The target is the copper-sensing transcriptional repressor CsoR from Bacillota, with the sequence: MLNEHEQANIKTRLRKISGQINGIEKMVDEKRYCVDVLQQVMAARSALNQVALIILESHTKSCVVTAIQENRTEESVKELVDVLARFTK

The starting design is a minibinder of 91 residues: DEEYEKAALEFGKQLADTEYGKELVALLIDVINNADEDQPPVTKGLSQLAVPIIMFSKEKEEQLEEFLSGLSEDNRKIAEEIVEEMEELMQ

Predicted complex (target, then binder):
Amino acid sequence: MLNEHEQANIKTRLRKISGQINGIEKMVDEKRYCVDVLQQVMAARSALNQVALIILESHTKSCVVTAIQENRTEESVKELVDVLARFTK
Amino acid sequence: DEEYEKAALEFGKQLADTEYGKELVALLIDVINNADEDQPPVTKGLSQLAVPIIMFSKEKEEQLEEFLSGLSEDNRKIAEEIVEEMEELMQ
Repeated sequence: MLNEHEQANIKTRLRKISGQINGIEKMVDEKRYCVDVLQQVMAARSALNQVALIILESHTKSCVVTAIQENRTEESVKELVDVLARFTK
Repeated sequence: DEEYEKAALEFGKQLADTEYGKELVALLIDVINNADEDQPPVTKGLSQLAVPIIMFSKEKEEQLEEFLSGLSEDNRKIAEEIVEEMEELMQ
């Protein structure tokens, strides 16, 4: 579960990424050098990956706390392994 | 934070030396190393999960070396701080 601080942080990061994407579109319209456009695409991808990591960490923390509270560690570790494996593909 | 840290410690006790615990640590290393090194680490909580699993294992010295050597410099510094804190608690 995302708390208010995490939610605000994620929204701020997404707003910046939206600006980055708009800038990339403008560079394409201007027919800018492809390598420069690619560099900006890769920067936006990296920024979005950081948002994904924040969400993943928040989910992991919640999953671990709940697993201990409900005495369901084995079931919870199986779920975490599945989630992490999909993230690392 | 304190609630998560306590839960991660107990989670690690239960998973140390298990097949799922080993698999989880390997995946956590992969995820942590996927973090962008140009930004502050956003994966401290993942290291807080991995370290107890390693530290309660029978071969903790070897597993700890493998874990720390697999991390970027920034993430390694954070993980080393977590290890130091846990070593004090385990005294």

The site is a helical surface of CsoR. Binder helix 1 lies against a largely nonpolar patch that includes target V64, V65, I68 and V77, and helix 2 follows the target from V77 to T88. The next loop reaches target S46 and Q50, while helix 3 runs from target L53 to V64.

All structures and outcomes here are computed rather than measured, with each change judged by how a predictive model rates the interface. Each candidate is made from, and compared with, the best design so far, called the reference. Substitutions always refer to the binder.

## Candidate 1: F11M+L24R

Binder F11 sits among target V64, A67, I68, T73, V77 and L80, and binder L24 touches target V77 and V81. Replacing them with methionine and arginine is predicted to destabilize the complex severely. No reliable binding geometry emerges, so new contacts cannot be assigned. Losing the ring and placing a charge against valines could both contribute. The starting design remains the reference.

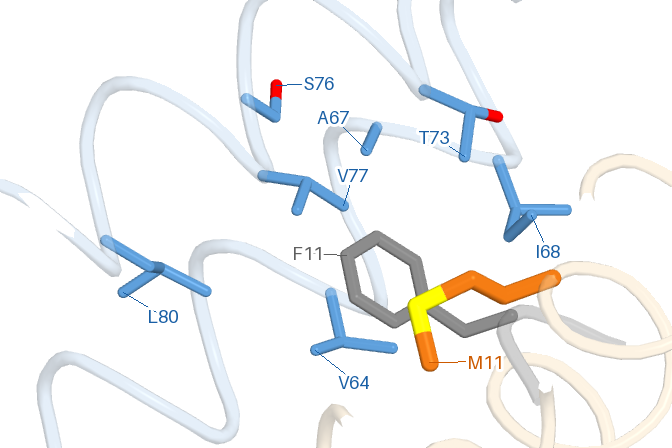
F11M with target residues including V64, I68 and L80, showing the old side chain in gray, the new one in orange and the target's residues in blue. The close-ups each come from a single predicted structure, whose polar contacts are dashed; the description keeps to bonds found in a majority of the models.

## Candidate 2: Y20M

Methionine replaces Y20, a helix 2 residue that rests on target V77 and K78. Computed binding is essentially unchanged. M20 reaches the same partners, suggesting that neither the ring nor its hydroxyl is needed. A tie does not displace the reference, so the substitution is not kept.

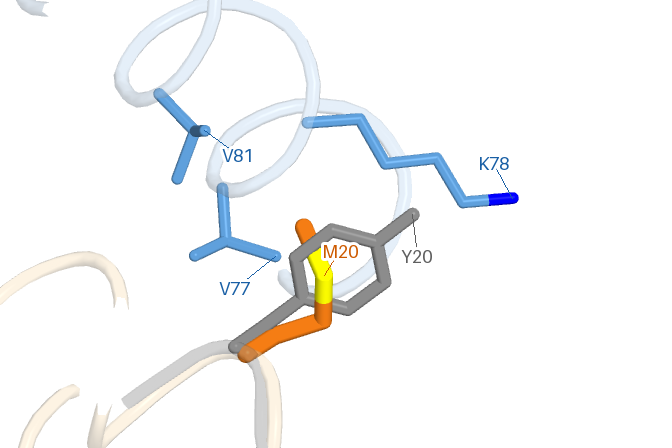
Y20M beside target V77, K78 and V81.

## Candidate 3: L27K+L46A

Two leucines change together: binder L27, which lies on target V81, L84 and A85, and binder L46, which meets target E57 and T60. The pair is predicted to weaken binding. K27 retains target L84 and A85 but loses V81, A46 makes no lasting contact, and binder V31 parts from target L56 and F87. Reduced nonpolar coverage is the likely cause, although the cost cannot be divided between the substitutions.

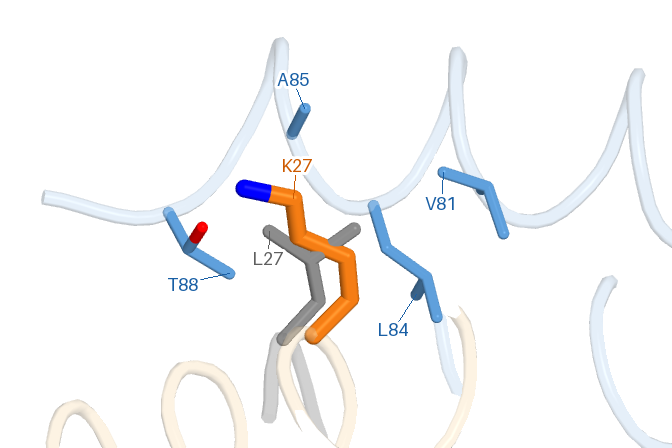
L27K with target V81, L84, A85 and T88.

## Candidate 4: A7Y+Q39L

Binder A7, against target V64, V65 and I68, becomes tyrosine, and loop residue Q39, against target Q50, becomes leucine. The combination is predicted to be tolerated, without gain. Y7 trades target V64 for a hydrogen bond to Q69, and L39 adds target L53. Meanwhile binder E3 loses target V65 and Q69, and binder L24 loses target V81, so gains and losses may cancel.

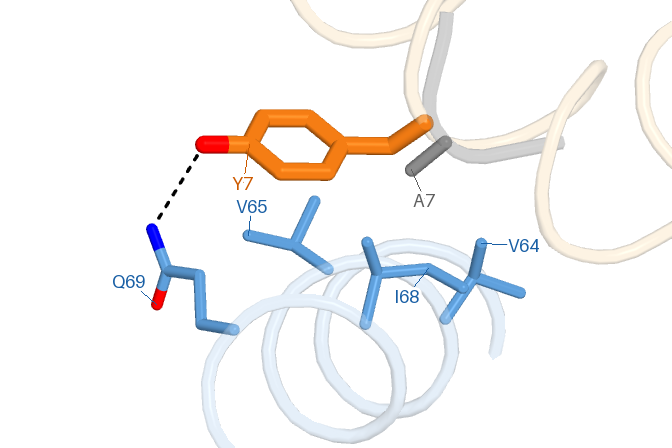
A7Y alongside target V64, V65, I68 and Q69.

## Candidate 5: I29F

I29 belongs to binder helix 2 but has no persistent contact with the target. With phenylalanine in its place, computed binding stays about level. F29 does not engage the target either, which probably explains the indifference. A backbone hydrogen bond from binder N34 to target N49 disappears at no evident cost.

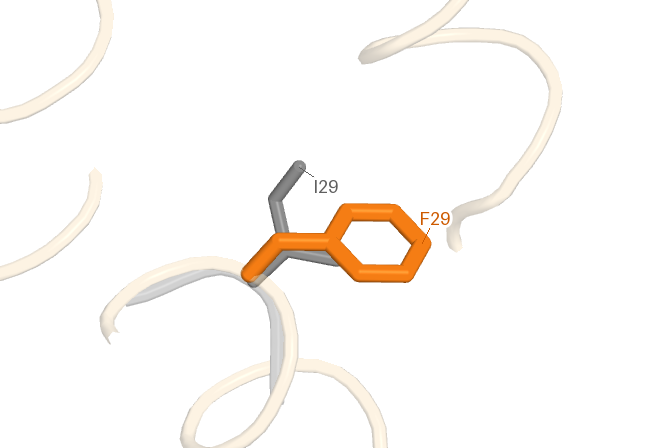
I29F, with no target residue near enough to be shown.

## Candidate 6: L28V

Binder L28 touches target L84. Shortening it to valine is predicted to leave binding much as it was. V28 only grazes that leucine, and binder L49 loses its contact with target V64. Close packing from position 28 therefore seems dispensable.

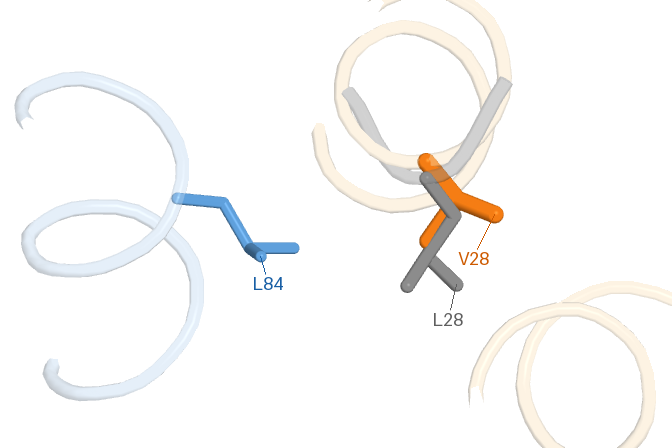
L28V next to target L84.

## Candidate 7: L28Y

The same leucine, next to target L84, now becomes tyrosine. Computed binding goes down. Y28 still reaches target L84, but binder F11 loses target A67. Since valine is tolerated here, a reasonable inference is that the bulky ring or its polar hydroxyl fits poorly and disturbs packing elsewhere.

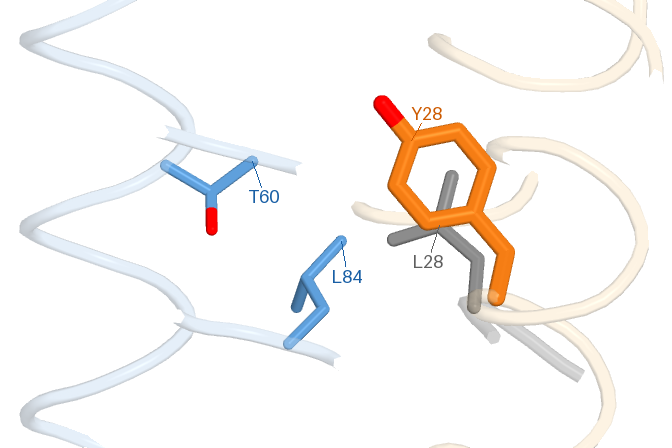
L28Y with target T60 and L84.

## Candidate 8: L24E+L28E

Glutamates replace binder L24, which contacts target V77 and V81, and binder L28, which contacts target L84. This is predicted to destabilize the complex. E24 leaves the valines for target L84, which E28 hardly reaches, and binder F11 loses target A67. Binder N34 and D36 redirect their hydrogen bonds from target N49 and S46 to Q50. Carboxylates are costly to remove from water, and this nonpolar patch probably offers little compensation.

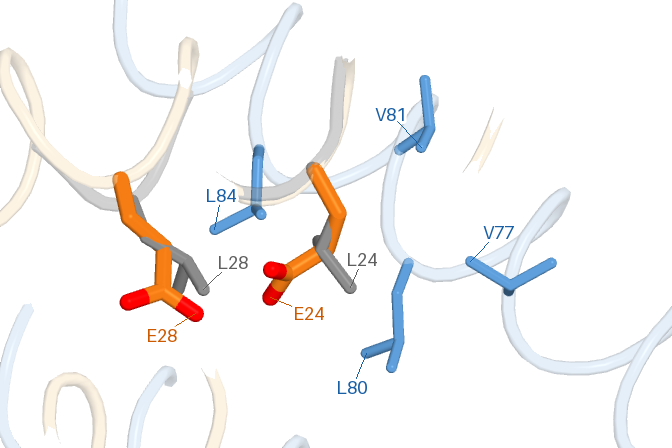
L24E+L28E facing target V77, L80, V81 and L84.

## Candidate 9: L27K+V31I

Lysine again replaces binder L27, the partner of target V81, L84 and A85, while isoleucine replaces binder V31, which nestles among target L56, L84, F87 and T88. Computed binding falls sharply. The binder shifts on the target, leaving K27 with only V81 as a partner and I31 with A85 and T88. Helix 1 loses contacts, although others appear, including a hydrogen bond from binder Q39 to the backbone of target F87. Extra bulk at 31 may compound the charge at 27, but neither is tested alone.

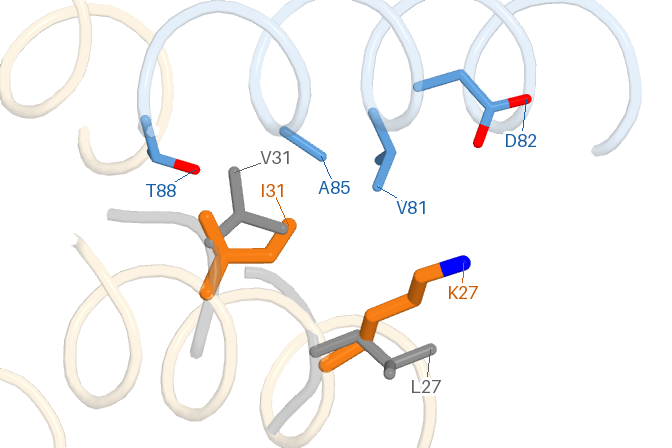
L27K+V31I near target V81, D82, A85 and T88, with the old binder superimposed on the new pose.

## Candidate 10: Q14K+L89E

Binder Q14 touches and hydrogen-bonds to target T73, whereas L89, in binder helix 5, has no regular target partner. Changing them to lysine and glutamate is predicted to be neutral. K14 stays against target T73 and hydrogen-bonds to N71 instead, and E89 remains out of contact. One long polar side chain apparently stands in for another.

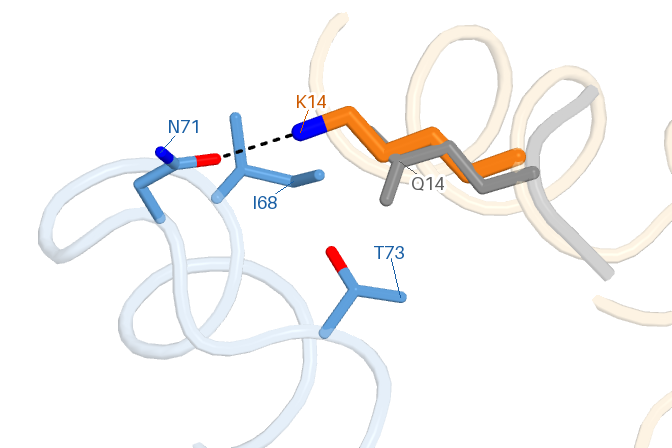
Q14K near target I68, N71 and T73.

## Candidate 11: E10M

Methionine takes the place of binder E10, which leans on target I68. There is no appreciable change in computed binding. M10 preserves the contact, so it probably depends on the side chain's aliphatic portion more than on charge.

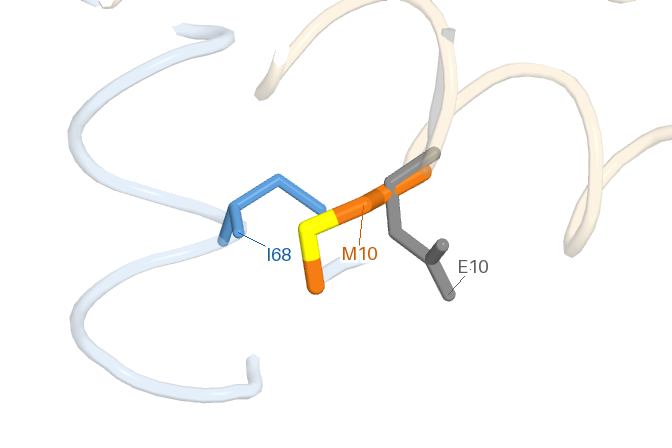
E10M beside target I68.

## Candidate 12: D36E+L49P

Binder D36, which hydrogen-bonds to target S46 and touches Q50, is lengthened to glutamate, and binder L49, against target V64, becomes proline. Together they are predicted to be highly damaging. The binder can no longer be placed with confidence. Proline lacks the amide hydrogen that helical bonding requires, so disruption of helix 3 is plausible, though D36E may also contribute.

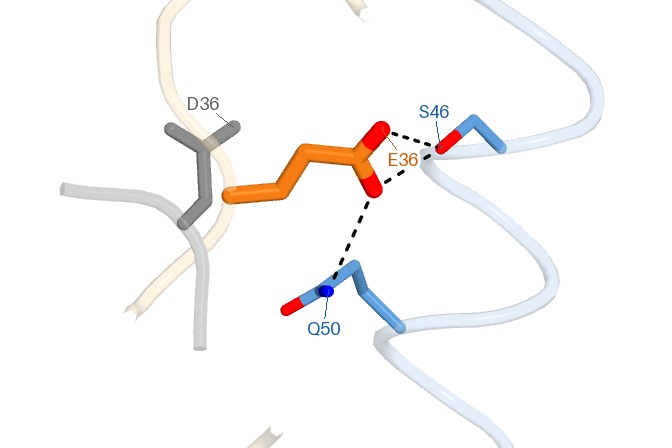
D36E with target S46 and Q50.

## Candidate 13: F11Q

Glutamine replaces binder F11, whose ring spans target V64, A67, I68, T73, V77 and L80. The substitution is predicted to weaken binding. Of these partners Q11 keeps only V64. Farther away, binder V31 loses target L56, and binder N34 and D36 move their hydrogen bonds to target Q50. This single change shows that F11 matters in the model, most likely because it fills a hydrophobic hollow that suits an amide poorly.

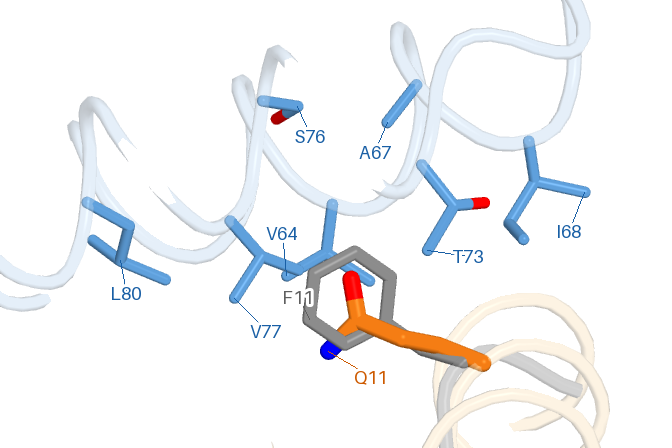
F11Q amid target V64, A67, I68, T73, V77 and L80.

## Candidate 14: Q14Y+T43M

Binder Q14, hydrogen-bonded to target T73, becomes tyrosine, and T43, a helix 3 residue without a consistent target contact, becomes methionine. Computed binding declines. Y14 touches target T73 without the hydrogen bond, and M43 finds no partner. Binder F11 also loses target A67, and binder L15 loses target T73. The ring may unsettle helix 1, but an effect of methionine cannot be excluded.

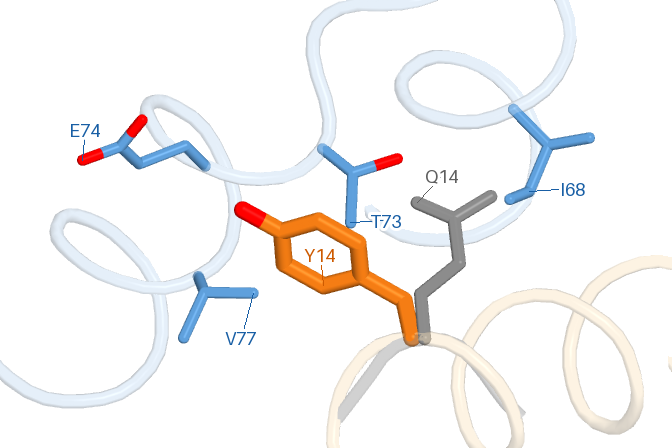
Q14Y with target I68, T73, E74 and V77.

## Candidate 15: Y4E+L15A

Binder Y4 covers target K61, V64 and V65, and binder L15 meets target T73 and V77. Substituting glutamate and alanine is predicted to be damaging. E4 forms a salt bridge with target K61 and keeps V65 but loses V64, while A15 falls out of contact. The new charge pair seems insufficient to repay the packing lost along helix 1.

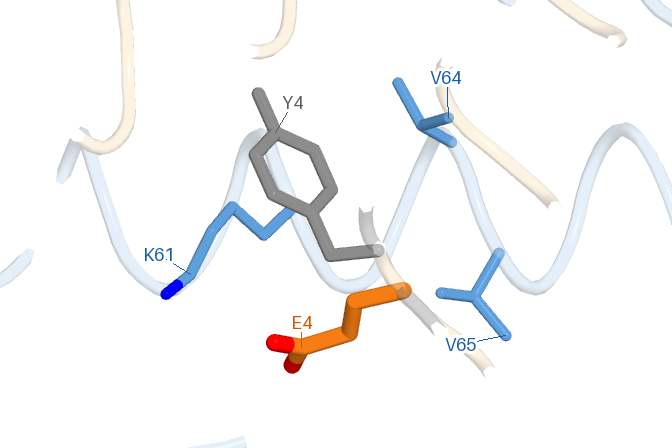
Y4E opposite target K61, V64 and V65.

## Candidate 16: T43V

Binder T43, which makes no sustained target contact, becomes valine, exchanging a hydroxyl for a methyl group. The change is predicted to stabilize the complex, and this candidate becomes the reference.

V43 has no sustained contact either. Binder N34 and D36 form backbone hydrogen bonds to target Q50 in place of their bonds to N49 and S46. Binder N34 also gains target L53, while binder V31 loses target L56. Similar rearrangements occur in candidates 8 and 13, so the contacts do not explain the gain. Valine may improve the binder's own packing.

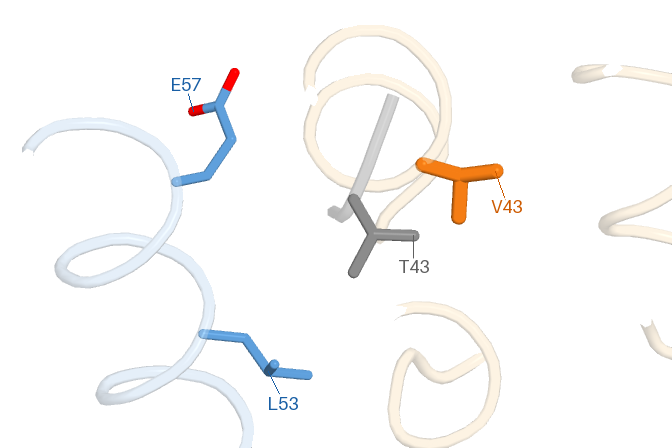
T43V with target L53 and E57.

## Candidate 17: Y4K+L27Y

In the reference carrying V43, lysine replaces binder Y4, which lies over target K61, V64 and V65, and tyrosine replaces binder L27, which lies over target V81, L84 and A85. Binding is predicted to weaken greatly, and the model settles on no trustworthy arrangement. Repulsion between binder K4 and target K61, or crowding by Y27, could be responsible.

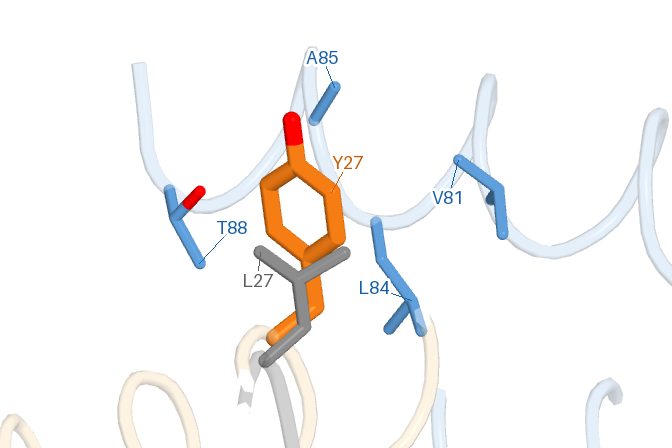
L27Y with target V81, L84, A85 and T88.

## Candidate 18: Y20S

Binder Y20, in contact with target V77 and K78, is cut back to serine. This is predicted to be tolerated but brings no clear benefit, and the reference stands. S20 keeps target V77 and gives up K78. As with methionine, the result suggests that the ring contributes little.

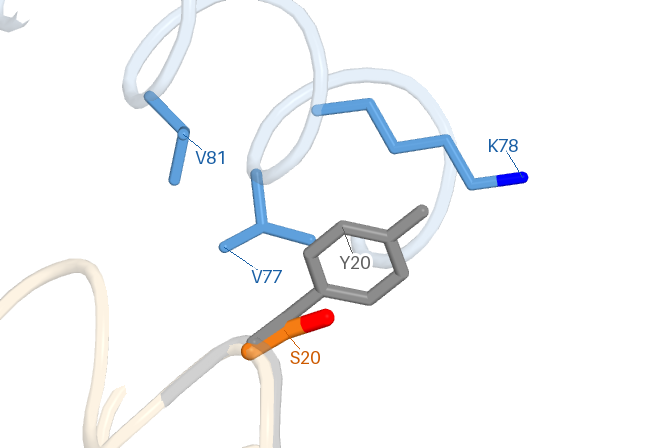
Y20S beside target V77, K78 and V81.

## Candidate 19: Y20S+P52A

Serine again replaces binder Y20, the neighbour of target V77 and K78, and alanine replaces P52, a helix 3 residue with no stable target contact. The pair is predicted to strengthen binding, and both substitutions are kept. S20 touches target V77, while A52 stays out of contact. Because Y20S alone is neutral, the gain points to P52A, by itself or together with serine. Alanine favors helices and may steady helix 3, though the contacts offer no direct explanation.

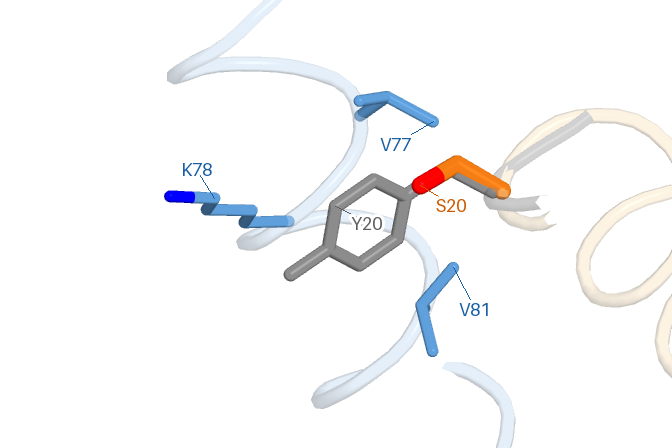
Y20S, as part of Y20S+P52A, with target V77, K78 and V81.

## What the target asks of a binder

The best design overall is Y20S+T43V+P52A, with the sequence: DEEYEKAALEFGKQLADTESGKELVALLIDVINNADEDQPPVVKGLSQLAVAIIMFSKEKEEQLEEFLSGLSEDNRKIAEEIVEEMEELMQ

Its computed binding is far better than that of the starting design, and its interface is modelled with confidence. In the binder's loop, D38 forms a salt bridge with target R13, and Q39 hydrogen-bonds to target Q50.

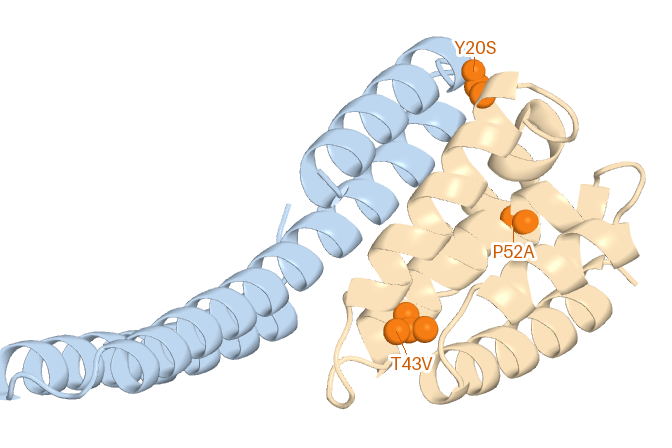
The whole final complex, with the target in pale blue, the binder in pale orange and the side chains changed by Y20S+T43V+P52A as orange spheres.

The predictions favor a continuous nonpolar face against the CsoR helices. The clearest preference is for a large hydrophobic side chain at binder position 11, where phenylalanine sits among target V64, I68, V77 and L80. Paired substitutions suggest, less directly, keeping binder Y4, the leucines at 15, 24, 27, 46 and 49, and the compact V31. Position 28 accepts leucine or valine, and position 14 suits a flexible hydrogen-bond donor such as glutamine or lysine. Positions 10 and 20 are more permissive.

The models disfavor charged or polar groups against the target's nonpolar patches, tyrosine at binder position 28, and probably proline within helix 3. A new salt bridge or hydrogen bond need not make up for lost packing. With the hydrophobic face preserved, the predictions favor small nonpolar residues that may support helix 3 without touching the target: valine at 43 and alanine at 52.